How can a small helical protein hold on to a surface that mixes oily side chains with hydroxyls and charges? It has to shield the oily parts from water while giving any polar group it buries a new partner. That is the problem posed by this site on ribosome-binding factor A from Eubacteriales, which spans both strands and helices.

The target sequence: MPSNSNRIDRISEEVTRCLAELLPTVKDPRLSGPMLTVVRCEVTGDLRWCKVFLSVLGSYDEKQLKQGLKSASGFLRREVAHRLSLRYTPELIFVLDDSISRGAHISALINKLDIKPDEEDGNDADAQ

The starting binder, a 63-residue minibinder: SARAERLSKLYPEEVKNAIKIINELKKLYGKGKISKKKLNRIIDYFALVLRLKAEQIAEIAAQ

All structures and binding effects here are predicted by computation, and none is an experimental result. Each variant is compared with the working design, the best one up to that point.

## Glutamine at 48

What does L48->Q do in the binder's second helix? It is predicted to impair binding. Leucine rests against the target's T37 and V39, whereas the glutamine variant has no reliable pose. A polar amide is probably a poor cover for these strand residues.

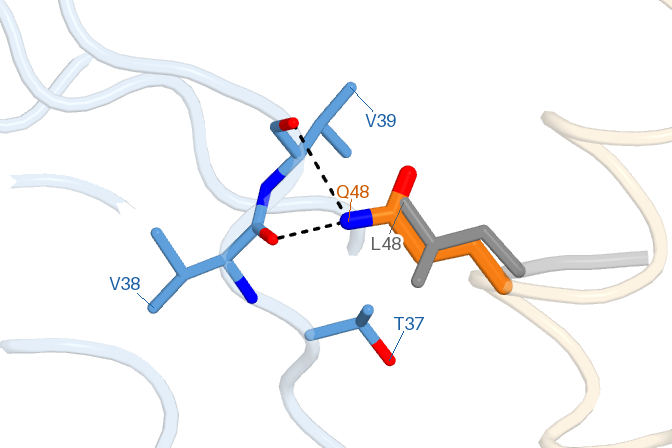
L48->Q beside target T37, V38 and V39, with the old side chain gray, the new one orange and target residues blue. Throughout, dashed lines are the polar contacts of just the one model drawn; the description keeps to bonds found in a majority of the models.

## Phenylalanine at 11

Does Y11->F, in the first helix, make a difference? The two designs are about level by the score. Phenylalanine keeps tyrosine's packing on target M35, L57 and G58, so the hydroxyl seems dispensable. Elsewhere, binder L48 loses touch with target V39, at no evident cost.

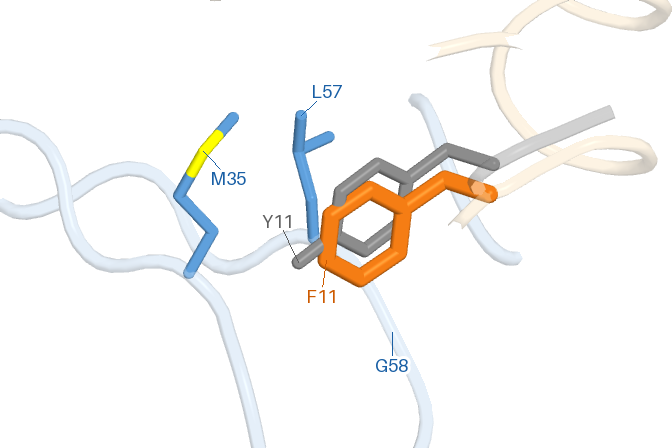
Y11->F with target M35, L57 and G58.

## Leucine at 45

How does Y45->L fare in the second helix? This variant is inferior by the score. Tyrosine lies against target V39, I100, L109 and L113 and hydrogen-bonds to D97. Leucine has neither the reach nor the hydroxyl, and its complex cannot be placed confidently. Either loss could be responsible.

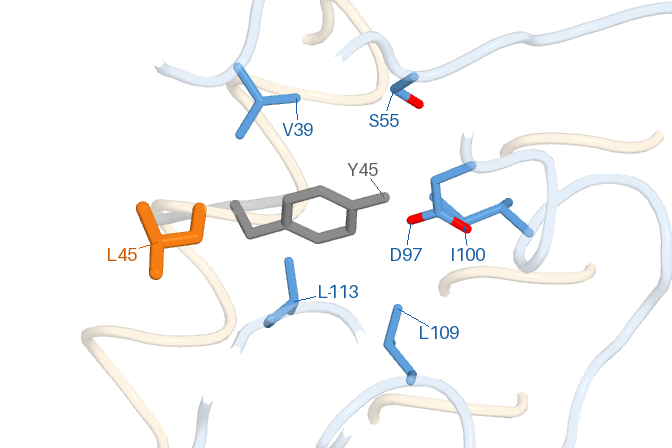
Y45->L laid onto the earlier pose, among target V39, S55, D97, I100, L109 and L113.

## Leucine at 11

And what of Y11->L? Predicted binding is impaired. Where either aromatic ring covers target M35, L57 and G58, leucine yields no dependable pose. Being hydrophobic is apparently not enough, and a broad, flat shape may matter.

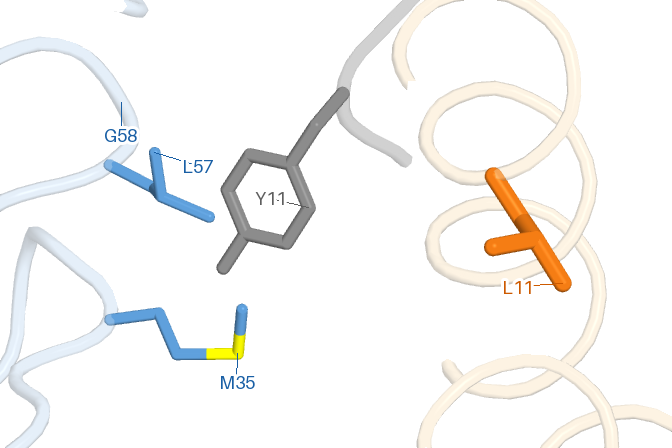
Y11->L laid onto the earlier pose, near target M35, L57 and G58.

## Asparagine at 49

What follows from V49->N in the second helix? By the score, the variant is inferior. Valine sits against target S55, and although asparagine might seem a natural partner for serine, the pose becomes uncertain. The amide may be costly to bury, and asparagine is also a poor helix former.

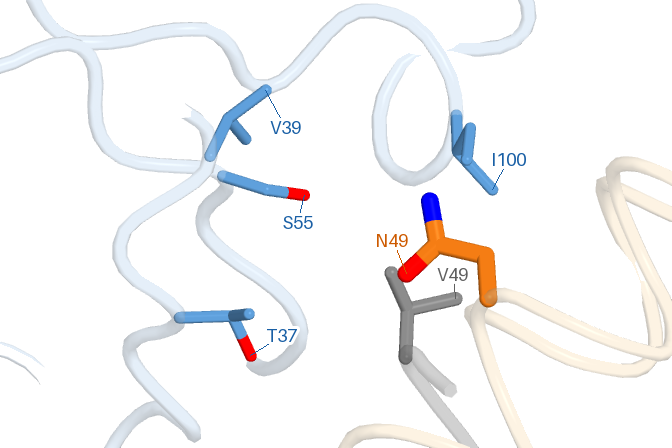
V49->N with target T37, V39, S55 and I100.

## Aspartate at 38

What happens when K38->D reverses a charge in the second helix? The score is essentially unchanged. Lysine touches target I115 and forms a salt bridge with E119, which aspartate cannot do. The variant has no trustworthy pose, so contacts cannot explain the tie, and the working design stays.

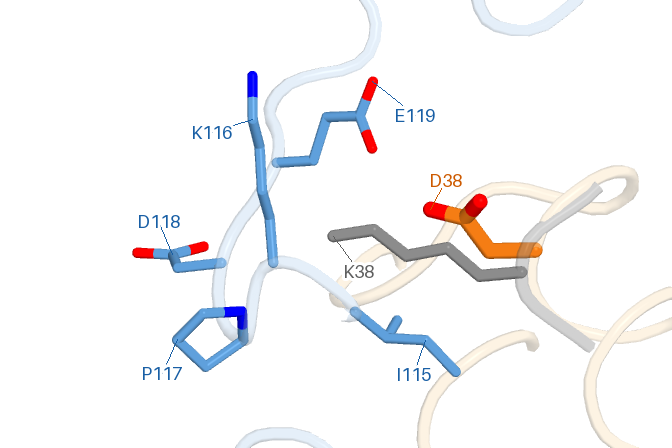
K38->D laid onto the earlier pose, near target I115, K116, P117, D118 and E119.

## Histidine at 53

Further along that helix, what does K53->H do? It is predicted to improve binding. Lysine has no stable contact, but histidine nestles against target M35, T37, S55 and L57, hydrogen-bonding to T37 and S55. A compact ring with polar nitrogens plausibly suits this mix of oily and hydroxyl-bearing residues.

The pose also shifts. Binder V49, L50 and Q56 gain packing on target V39, I100 and M35, respectively. Binder Y11 leaves target G58, Y45 leaves V39, and E14 loses its hydrogen bond to S101. This variant becomes the working design.

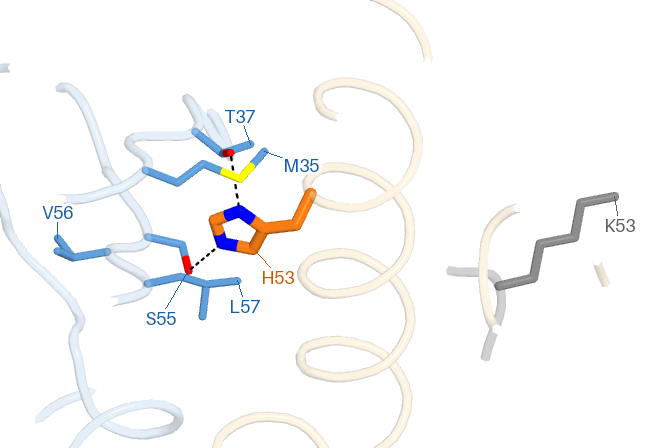
K53->H with target M35, T37, S55, V56 and L57, the old binder laid onto the new pose.

## Phenylalanine at 34

Does I34->F, in the loop between the binder's helices, change anything? Predicted binding hardly moves. Isoleucine only grazes target I110, while phenylalanine settles against it. The closer contact brings no clear benefit, and I34 stays.

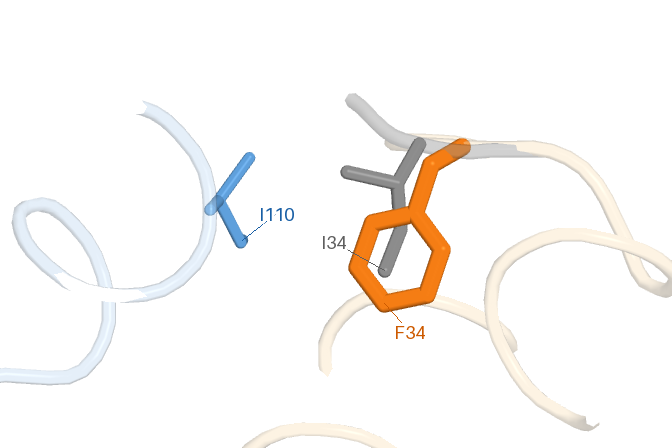
I34->F next to target I110.

## Histidine at 11

How does a different ring, Y11->H, compare? It is inferior by the score. Tyrosine now rests on target M35 and L57, and with histidine the pose is unresolved. Taken with the phenylalanine and leucine variants, this suggests that these oily residues prefer a ring that is both large and mostly nonpolar.

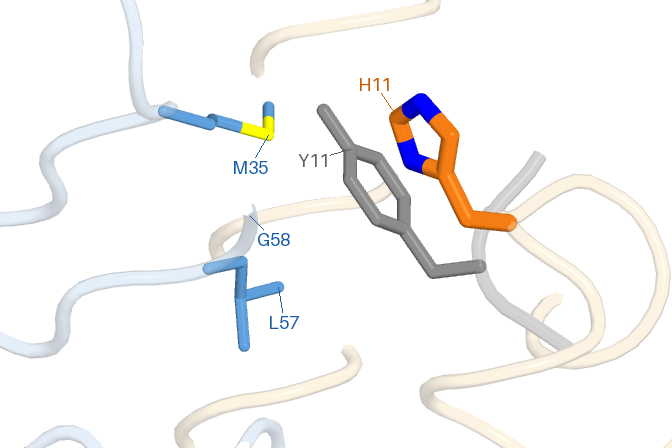
Y11->H with target M35, L57 and G58.

## Lysine at 41

Does it matter if R41->K exchanges one positive residue for another in the second helix? The score shows no real difference. Both side chains form a salt bridge with target D118, so either seems able to supply the charge. The working design keeps R41.

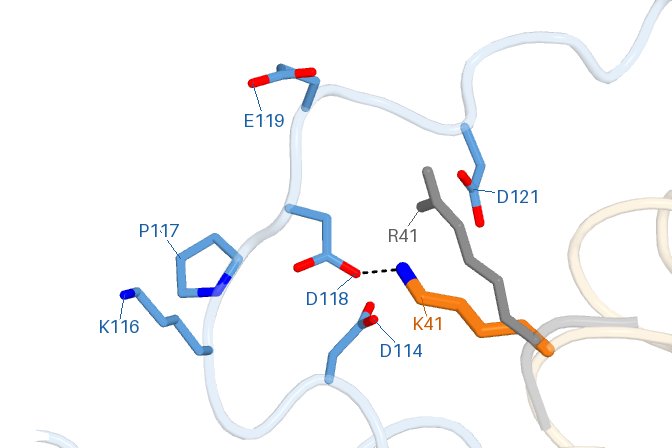
R41->K near target D114, K116, P117, D118, E119 and D121.

## Phenylalanine at 28

What about L28->F, late in the first helix? The variant is superior by the score. Leucine touches target I106, whereas phenylalanine spans I106 and I110, neighbours on one face of a helix. Binder I34, Y45 and F46 also gain contact with target I110, I115 and L113, respectively. The larger ring probably completes a hydrophobic cluster, and the replacement is carried forward.

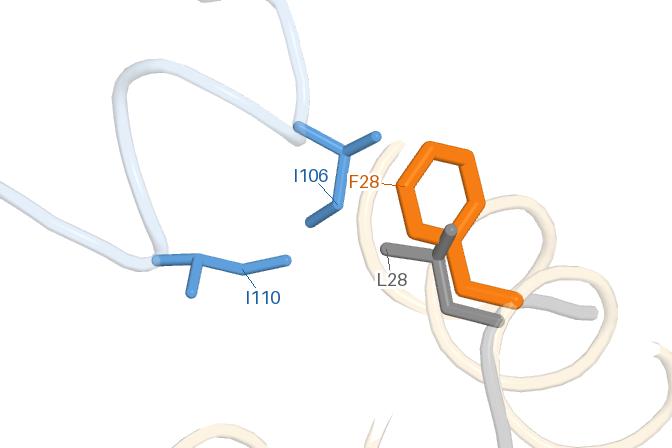
L28->F against target I106 and I110.

## Histidine at 56

What does Q56->H bring to the far end of the second helix? Binding is predicted to stay much the same. Histidine preserves glutamine's packing on target M35 and its hydrogen bond to T37. The bond to the L36 backbone disappears, as does binder I42's contact with target I110, but neither appears decisive. Q56 remains.

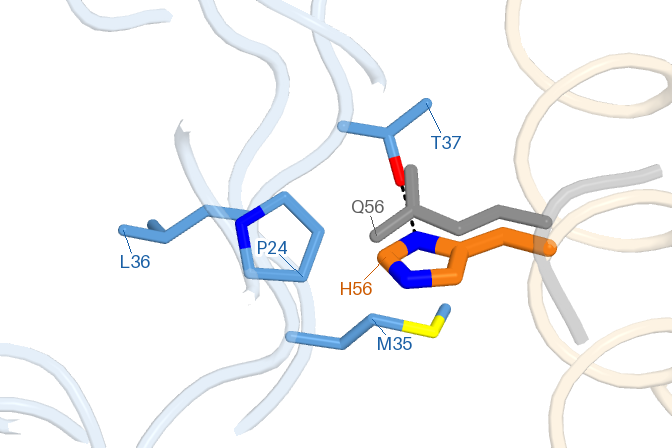
Q56->H with target P24, M35, L36 and T37.

## Tyrosine at 38

How does K38->Y turn out? It is predicted to impair binding. Lysine now touches target I110. Tyrosine keeps that contact, adds I115, K116 and P117, and hydrogen-bonds to the I115 backbone. Binder N17, R41 and L52 gain contacts too.

Meanwhile, binder F28 and I34 lose target I110, and binder I21 loses target L109. The new contacts may be a poor trade for that hydrophobic packing.

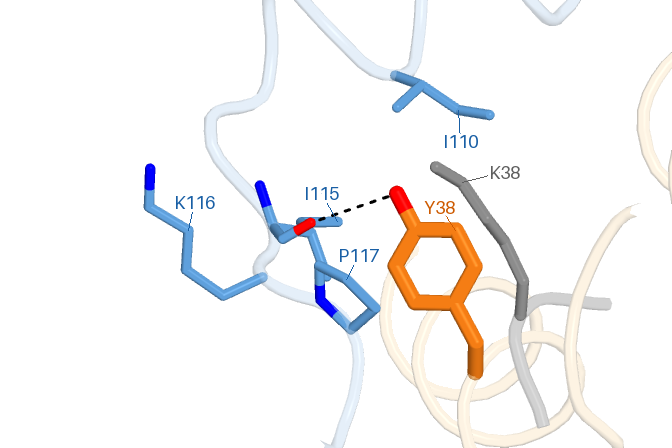
K38->Y with target I110, I115, K116 and P117.

## Arginine at 53

What is the effect of H53->R? The variant is far inferior by the score. Histidine packs among target M35, T37, S55 and L57 and hydrogen-bonds to both hydroxyls, while arginine gives no credible pose. Since lysine also fails to settle here, the spot seems to favor a compact ring over a long, charged chain.

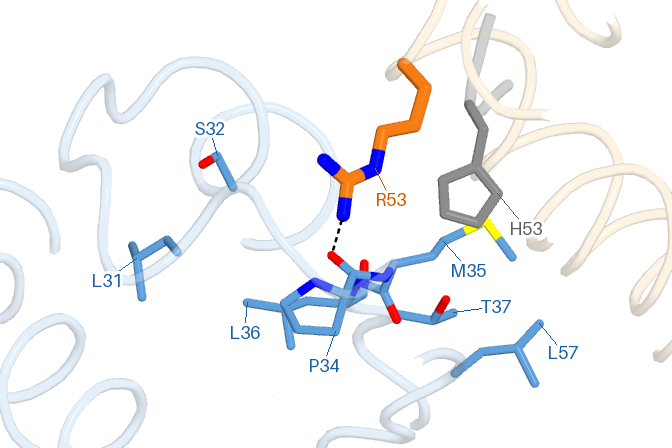
H53->R with target L31, S32, P34, M35, L36, T37 and L57.

## Glutamate at 38

Where does K38->E leave the design? Predicted binding is impaired. Glutamate touches target I115 in place of I110, and binder I42, Y45 and F46 lose target I110, I115 and L113, respectively. As with tyrosine, nearby packing suffers. Charge alone is a doubtful explanation, since aspartate ties with lysine in the earlier design.

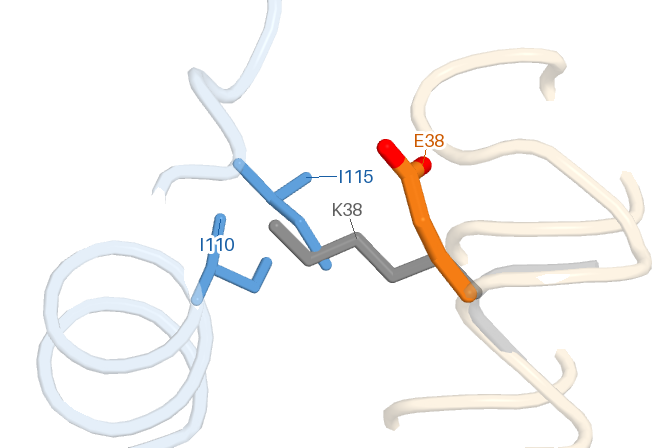
K38->E with target I110 and I115.

## Isoleucine at 12

What does P12->I do within the first helix? It is predicted to improve binding greatly. Neither residue holds a lasting contact with the target, so the effect is presumably indirect. Proline lacks the backbone NH needed for a helical hydrogen bond, and replacing it may let the helix reshape.

Binder L7, L10 and L25 gain target M35, L57 and I110, respectively. Binder Y11 gives up M35 and L57, and E14 loses its hydrogen bond to the G58 backbone. This variant becomes the working design.

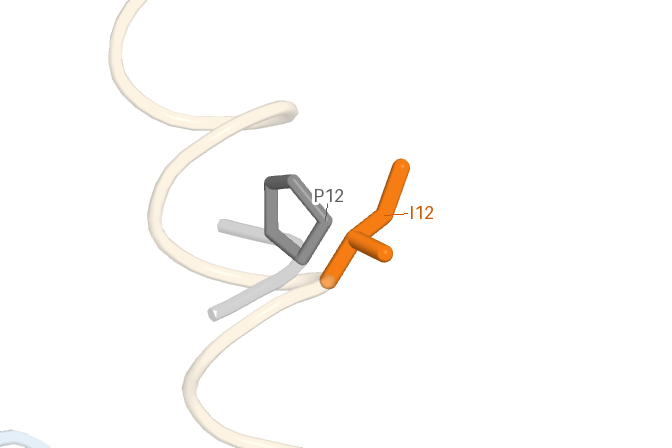
P12->I, with no target residue close enough to be drawn.

## The resulting design

The best design overall carries P12->I/L28->F/K53->H. It is far superior to the start by the score, and its interface is predicted with confidence.

Its sequence: SARAERLSKLYIEEVKNAIKIINELKKFYGKGKISKKKLNRIIDYFALVLRLHAEQIAEIAAQ

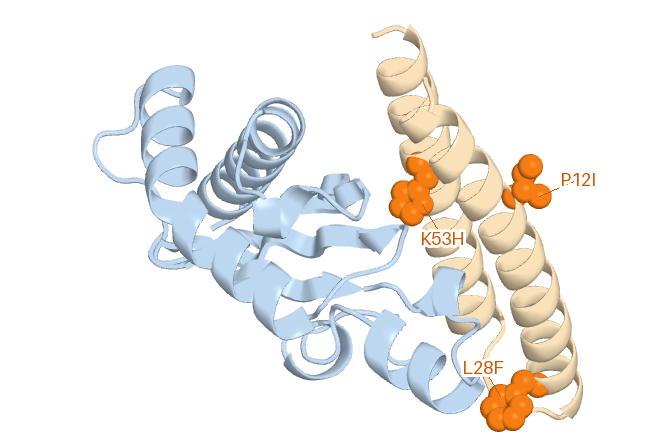
The final complex, with the target pale blue, the binder pale orange and the side chains that differ from the start as orange spheres.

## What the target asks of a binder

On the target's strands, the predictions favor a compact, hydrogen-bonding ring at binder position 53, lying on M35 and T37 and bonding to S55. Glutamine or histidine serves at 56, while nonpolar L48 and V49 cover target V39. Polar amides at 48 and 49 and long positive chains at 53 are disfavored.

On the target's helices, they favor hydrophobic cover for I100, I106, L109, I110 and L113, supplied by binder I21, L25, F28, I34, I42 and F46. The ring at 28 is preferred to leucine, as is the tyrosine at 45, which also bonds to target D97. Either positive residue at 41 can meet the nearby acidic stretch. At 38, lysine is preferred to tyrosine or glutamate, both of which disturb neighbouring packing.

Finally, the predictions favor isoleucine over proline at binder position 12, with L7 and L10 then covering target M35 and L57. While proline is present, that job falls to position 11, where tyrosine or phenylalanine is preferred to leucine or histidine. A side chain's value can thus depend on the backbone around it, and extra contacts alone do not ensure better predicted binding.